Designing a small binder against a bacterial ASCH domain

How can a small helical protein hold a surface that mixes oily patches with acidic side chains and exposed backbone? Covering nonpolar groups is generally favorable, but a polar group taken out of water needs a new partner. That is the problem posed by this site on a bacterial ASCH domain-containing protein.

The target sequence: MDLTEMEVKYWNEYLNSLPESDVLTDYCVEANPAGNLEITDALISLYLSGKKTAGSSLVEDFEITGDPLPKVGNYWIVLDGKNKPKLILKTVNVEIHKFKSVPEYVAIAEGEGDSSLEYWRKVHIEFFSPYLASWNIENIDESHIITEFFEVVWK

The starting design, a 64-residue minibinder: MMTYEEVEREVERLVEAGQKIQGFDFLADYLKEYGPNNPDIVLFSIRIAVKYFGIISAEYLLRS

Predicted complex (target, then binder):
């Protein structure tokens, strides 16, 4: 576990808040920004307000990298644009959908823009289109989205 | 142009110094400058982003 001293302190504040009967086992905790410097504070505000409760990734990224898929029970210490811990998210559900079949409730849970599925699709097509060849994806609609749903457990 | 090893070493240096947002921005700038029309650089950059910043944060690498 490669947490800094500040991140360990923040994690321990959460652990100390738990009843003694709640012993965390078999979990992973990582401390990372929500995005790049330009957007990370805006994303944090969405999580803190409860407007954003999910994040999505391409499954094909995991196939290319060989990394394990995200799983329920892992924790994310979210860092702000000054590298300060601001909240802890726990993954409470994971879903996989074909890109063309992503349901509206995913777009609502991601809470970005107007929260519409139309906005969600437009943005994700724009992001991925320049790089699809690198993932061997001929048609983004046939690719797969993995969505992590989060609960704010500490702030 | 930095080699892959030099790029990863710089990301790692920034992360270990507690400057994770700076490490992410460095990698995003590298991808933006050298990634178009270079699939090896795109795949390398995504792999580094997942390794140091996790999968959800790594998705935002492409938004820069």
């Amino acid at each position: 576990m490669d947490l800094t001293e500040m991140e360990v302190k923040y994690w321990n504040e959460y652990l100390n808040s738990l009843p003694e009967s709640d012993v965390l086992t078999d979990y992973c905790v990582e401390a990372n920004p929500a995005g790049n410097l330009e957007i990370t504070d805006a994303l944090i505000s969405l999580y803190l307000s409860g407007k954003k409760t999910a994040g999505s990734s391409l499954v094909e990224d995991f196939e290319i990298t060989g990394d394990p898929l995200p799983k329920v029970g892992n924790y994310w210490i979210v860092l702000d644009g000054k590298n300060k811990p601001k909240l802890i998210l726990k993954t409470v559900n994971v879903e996989i959908h074909k890109f063309k079949s992503v349901p509206e409730y995913v777009a609502i849970a991601e809470g970005e823009g107007d929260s519409s599925l139309e906005y969600w699709r437009k943005v994700h097509i724009e992001f991925f289109s320049p790089y699809l060849a690198s993932w061997n994806i001929e048609n983004i609609d046939e690719s797969h989205i993995i969505t992590e749903f989060f609960e704010v457990v500490w702030k | 142009m930095m080699t892959y090893e030099e790029v990863e070493r710089e990301v790692e240096r920034l992360v270990e110094a507690g400057q994770k947002i700076q490490g992410f921005d460095f990698l995003a700038d590298y991808l933006k400058e050298y990634g178009p029309n270079n699939p090896d650089i795109v795949l390398f950059s995504i792999r580094i982003a997942v390794k140091y910043f996790g999968i959800i944060s790594a998705e935002y690498l492409l938004r820069s």

All structures and changes in binding here are computed, and none was measured at the bench. Each mutant is compared with the template, the best design so far, which at first is the starting design.

The binder's Gln22, in its second helix, hydrogen bonds to the target's Asn83. What happens if we change glutamine 22 to histidine?

Prediction: The modelled interface deteriorates sharply. Histidine only grazes Asn83, and the binder's Lys20 loses its salt bridge to the target's Glu7. The shorter, stiffer side chain probably cannot reproduce glutamine's bond. The template stays.

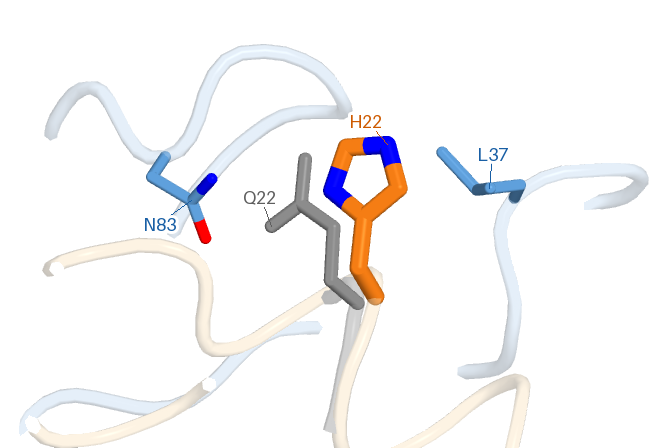
Glutamine 22 to histidine near the target's Leu37 and Asn83, with the old side chain gray, the new one orange and target residues blue. These views use one predicted model apiece and draw its polar contacts as dashes; the discussion ignores those that don't recur across predictions.

Next door, the binder's Ile21 nestles among the target's Pro33, Asn36, Leu37, Thr40, Gly81 and Asn83. How does isoleucine 21 to glutamate fare?

Prediction: Predicted binding is much weaker, and the mutant has no reliable placement on the target. A likely cause is the cost of burying a charge where a hydrocarbon fits snugly.

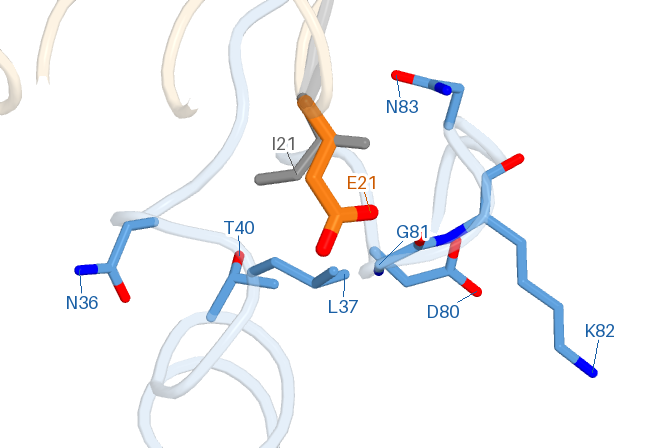
Isoleucine 21 to glutamate, overlaid on the template's pose, near the target's Asn36, Leu37, Thr40 and Asn83.

In the binder's fourth helix, Tyr60 lies against the target's Gly35, Ile39 and Leu43 and hydrogen bonds to Glu112. What follows from tyrosine 60 to glycine?

Prediction: The edit is expected to hurt. Glycine just brushes Gly35, and although contacts form elsewhere, the binder's Lys20 again loses its salt bridge. Removing the ring presumably leaves a gap, and glycine may also loosen the helix.

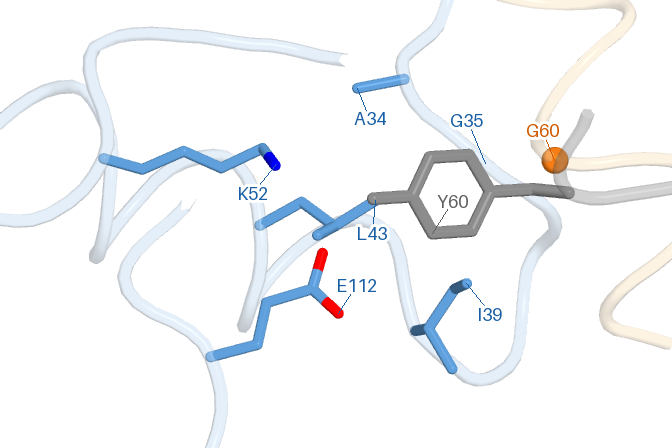
Tyrosine 60 to glycine, with the target's Gly35, Ile39, Leu43 and Glu112.

Earlier in that helix, Ile56 rests on the target's Gly55, Trp76 and Glu148. What would you expect of isoleucine 56 to glutamate?

Prediction: Predicted affinity is far lower, with no dependable pose. Glutamate is probably a poor partner for the tryptophan ring, and it would bring its negative charge close to Glu148.

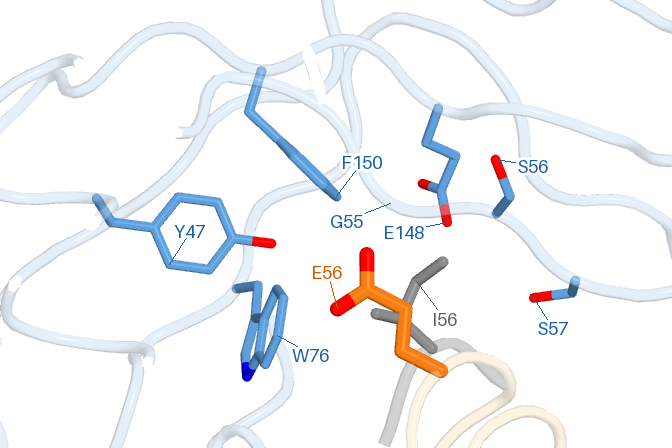
Isoleucine 56 to glutamate, overlaid on the template's pose, near the target's Gly55, Trp76 and Glu148.

The binder's Arg63, near its C terminus, forms a salt bridge with the target's Glu112 and leans on Phe127. What does reversing the charge, arginine 63 to glutamate, do?

Prediction: The modelled interface scores about the same, and the template is kept. The salt bridge goes while the contact with Phe127 remains, which suggests that this ion pair contributes little.

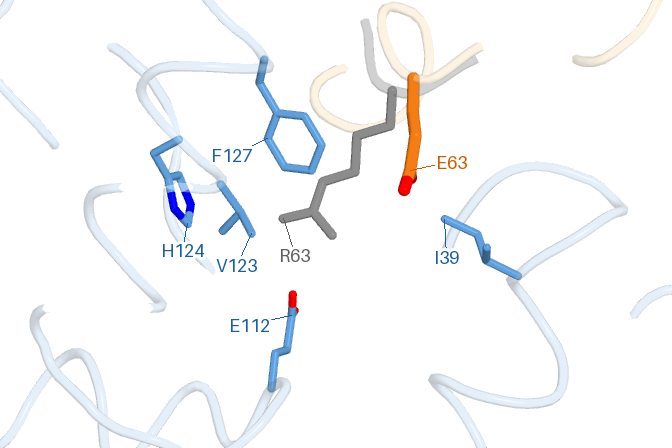
Arginine 63 to glutamate, with the target's Glu112 and Phe127.

Back in the second helix, Lys20 pairs with the target's Glu7, hydrogen bonds to the backbone of Ala31 and lies along Leu79, while its own backbone bonds to Asn83. How about lysine 20 to histidine?

Prediction: The predicted effect is strongly negative, and the binder's position becomes uncertain. Histidine is shorter and mostly neutral, so it probably cannot serve both Glu7 and Ala31.

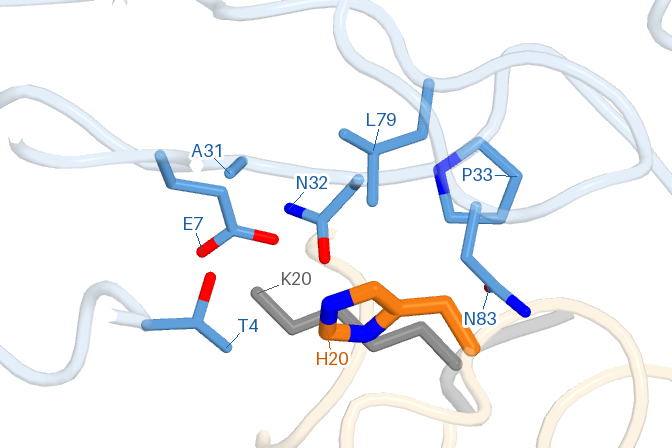
Lysine 20 to histidine, overlaid on the template's pose, near the target's Glu7, Ala31 and Leu79.

The binder's Leu62, in the fourth helix, touches the target's Phe128 and Tyr131. Where does leucine 62 to tyrosine lead?

Prediction: The modelled interface improves, and this mutant becomes the template. Tyrosine keeps both contacts, reaches Phe127 and Trp135, and hydrogen bonds to Asp61. Its ring appears to fill the target's aromatic patch more fully, with a polar partner waiting for the hydroxyl.

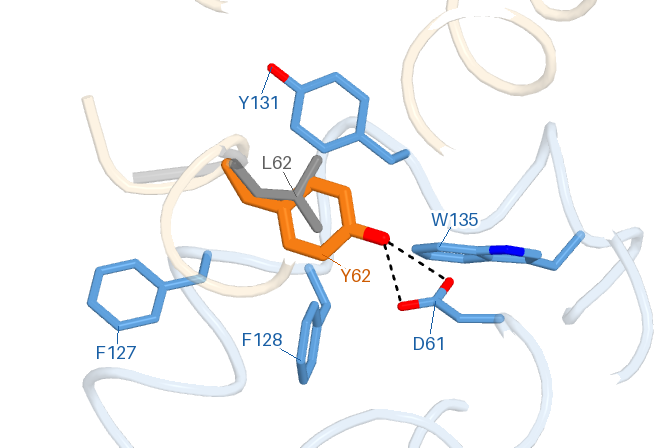
Leucine 62 to tyrosine, with the target's Asp61, Phe127, Phe128, Tyr131 and Trp135.

In this template, Leu43 of the binder's third helix meets the target's Ile64 and Ser134. What comes of leucine 43 to lysine?

Prediction: Predicted binding is essentially unchanged, so the edit is not adopted. Lysine still touches Ile64, though not Ser134. Its hydrocarbon stem may be enough to stand in for leucine.

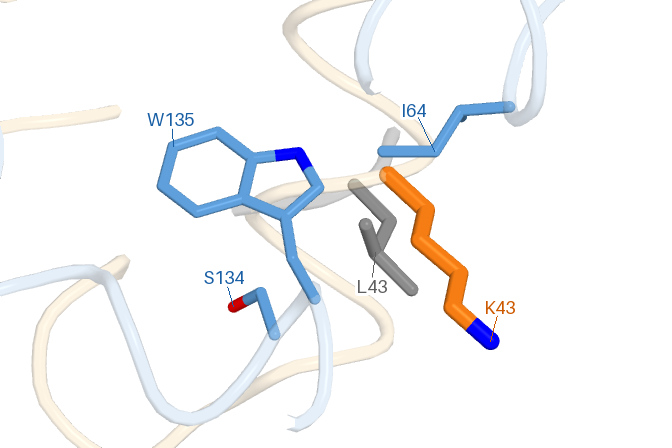
Leucine 43 to lysine, with the target's Ile64 and Ser134.

Take the same leucine, again against the target's Ile64 and Ser134. What about leucine 43 to glutamine?

Prediction: Predicted affinity holds level, and leucine stays. Glutamine retains Ile64 and hydrogen bonds to the backbone of Ser134. The new bond may only repay the cost of leaving water, and the position seems tolerant.

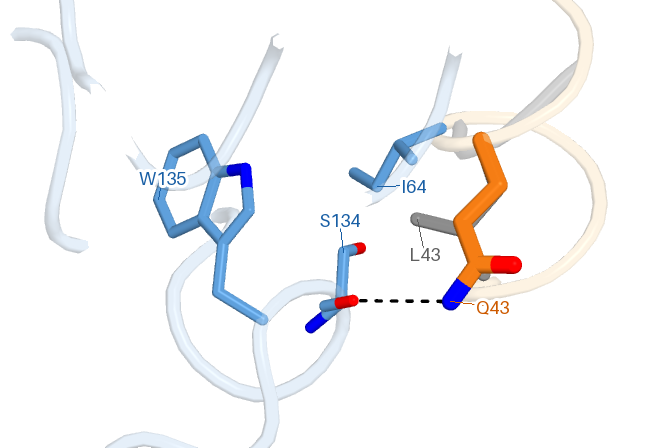
Leucine 43 to glutamine, with the target's Ile64 and Ser134.

Further along the third helix, the binder's Val50 sits against the target's Asp67. What is the effect of valine 50 to arginine?

Prediction: Predicted binding is much stronger, and the new template carries Arg50 along with Tyr62. Arginine forms salt bridges with the target's Asp61 and Asp67, hydrogen bonds to Thr65 and lies against Phe62. A long cationic side chain plausibly satisfies an acidic patch to which valine offers no polar partner.

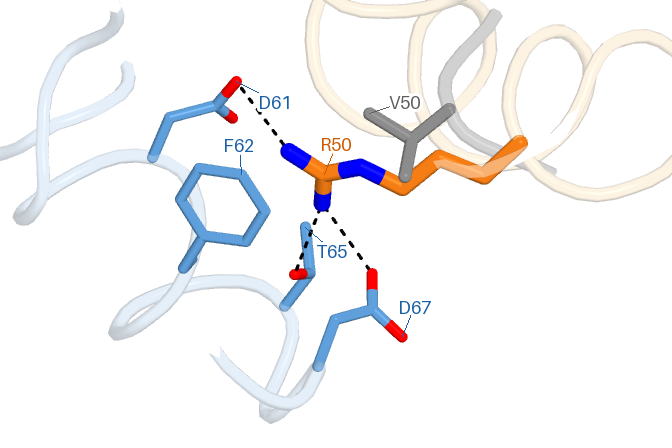
Valine 50 to arginine, with the target's Asp61, Phe62, Thr65 and Asp67.

The binder's Lys20 still engages the target's Glu7, Ala31, Leu79 and Asn83. How does this template respond to lysine 20 to isoleucine?

Prediction: The edit is expected to hurt badly, and no trustworthy pose emerges. Isoleucine might cover Leu79, but its side chain has nothing to offer Glu7 or the Ala31 backbone.

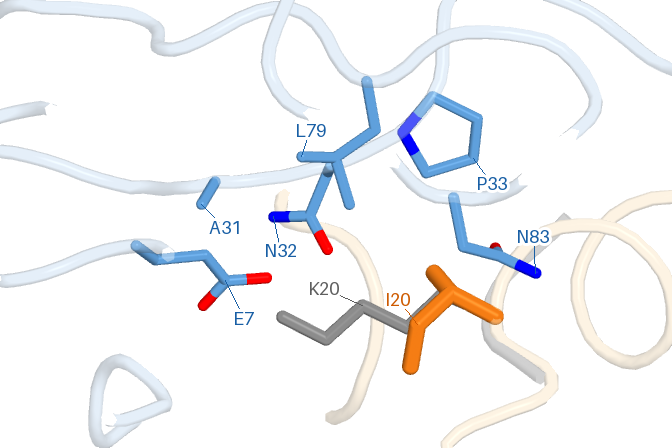
Lysine 20 to isoleucine, overlaid on the template's pose, near the target's Glu7, Ala31 and Leu79.

Later in the second helix, the binder's Leu31 contacts the target's Tyr131. What results from leucine 31 to proline?

Prediction: The modelled interface deteriorates greatly. Proline makes no lasting contact with the target, and the binder's Pro36 comes away from the target's Pro130 and Tyr131. Lacking a backbone NH, proline may distort the helix and shift the following loop.

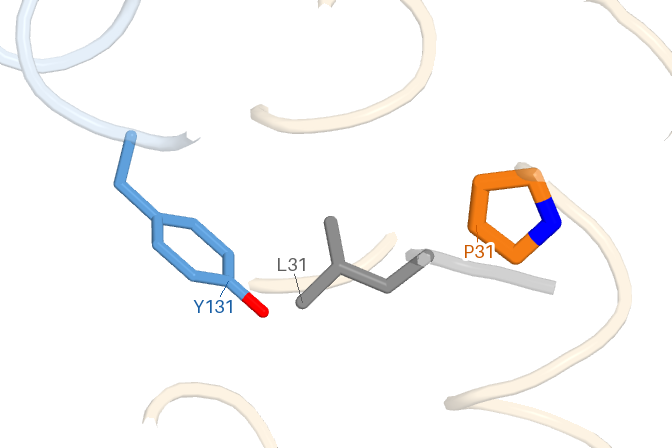
Leucine 31 to proline, with the target's Tyr131.

Consider Lys20 again, with its bonds to the target's Glu7 and Ala31 and its stem on Leu79. What of lysine 20 to methionine?

Prediction: Predicted affinity is much lower, and the pose is again unresolved. Methionine is long and flexible like lysine, so shape alone seems insufficient. Histidine, isoleucine and methionine all lack the charged amino tip, which is probably what matters.

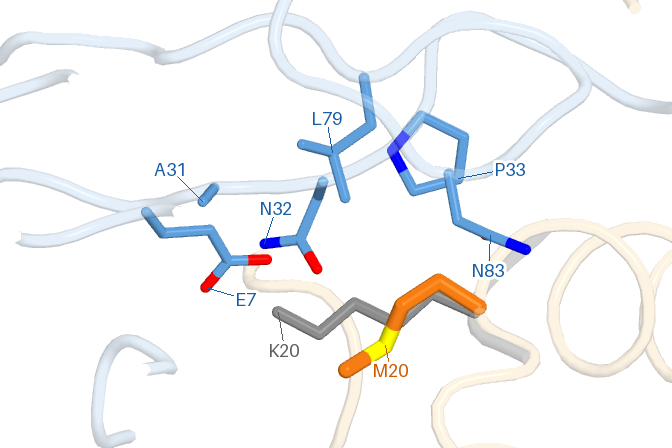
Lysine 20 to methionine, overlaid on the template's pose, near the target's Glu7, Ala31 and Leu79.

The binder's Arg63 now forms salt bridges with the target's Glu110 and Glu112, touches Ile39 and Phe127, and sits near the like charge of Lys52. What does arginine 63 to valine bring?

Prediction: The predicted effect is neutral, and arginine is retained. Valine keeps only Phe127. As with glutamate here, the salt bridges appear dispensable, perhaps because water competes for them.

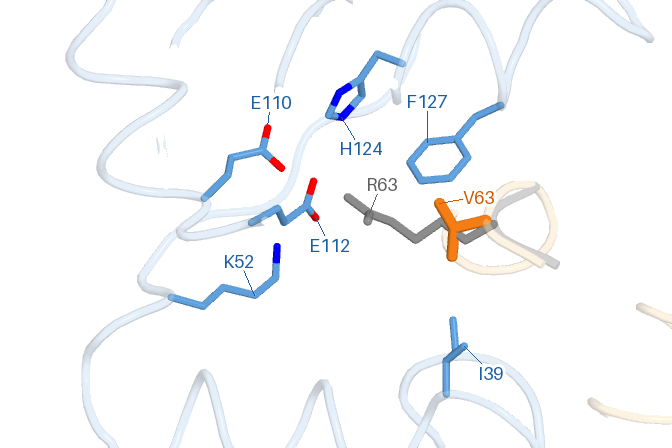
Arginine 63 to valine, with the target's Lys52, Glu110, Glu112 and Phe127.

In the loop after the second helix, the binder's Pro36 rests on the target's Pro130 and Tyr131. How does proline 36 to isoleucine compare?

Prediction: Predicted binding hardly moves, and the template stands. Isoleucine holds Pro130 but lets go of Tyr131, suggesting that this loop does not depend on proline's ring.

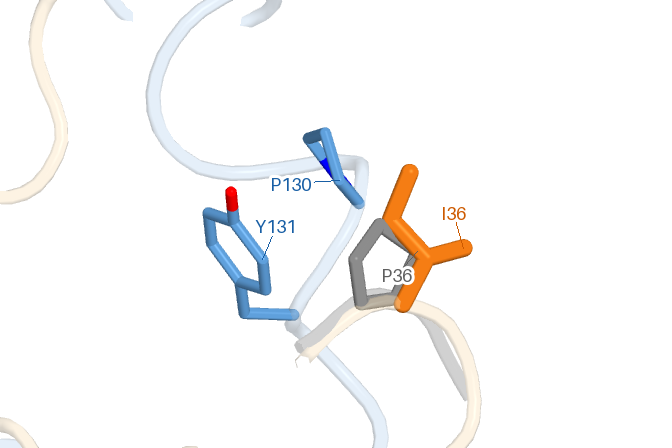
Proline 36 to isoleucine, with the target's Pro130 and Tyr131.

The binder's Glu59, in the fourth helix, hydrogen bonds to the target's Ser57, touches Phe62 and lies near the like charge of Asp61. What happens with glutamate 59 to alanine?

Prediction: The edit is expected neither to help nor to hurt, and is not kept. Alanine scarcely reaches Ser57. Relief from repulsion may offset the lost contacts, or both may be minor.

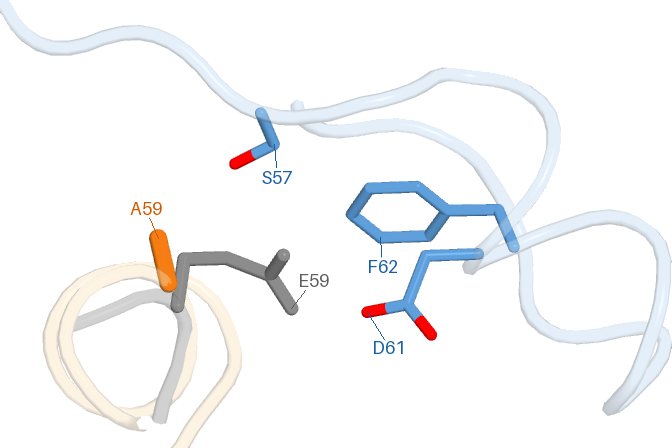
Glutamate 59 to alanine, with the target's Ser57, Asp61 and Phe62.

The best design overall combines leucine 62 to tyrosine with valine 50 to arginine. Its modelled interface is well defined and far better than that of the starting design.

The final sequence: MMTYEEVEREVERLVEAGQKIQGFDFLADYLKEYGPNNPDIVLFSIRIARKYFGIISAEYLYRS

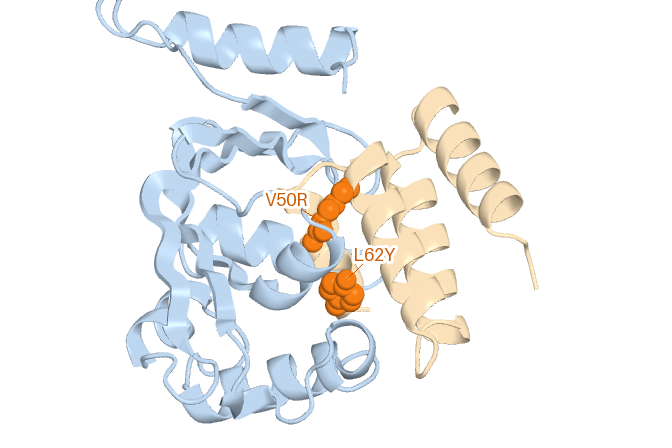
The final complex, with the target pale blue, the binder pale orange and the side chains that differ from the start as orange spheres.

What, then, does this target want? Along the binder's second helix, the predictions favor lysine at 20 for the target's Glu7 and Ala31 backbone, a nonpolar side chain such as isoleucine at 21, and glutamine at 22 for Asn83. In the third helix, they favor arginine at 50, reaching the target's Asp61 and Asp67. In the fourth, they favor a hydrophobic residue at 56 against the target's Trp76, a large side chain such as tyrosine at 60, and tyrosine at 62, joining the target's aromatic patch to its Asp61.

Binder positions 36, 43, 59 and 63 tolerate the replacements tried, so a modelled salt bridge or hydrogen bond is not always an important one. The predictions argue against glutamate at 21 or 56, histidine at 22, glycine at 60, proline at 31, and giving up the charged tip of Lys20.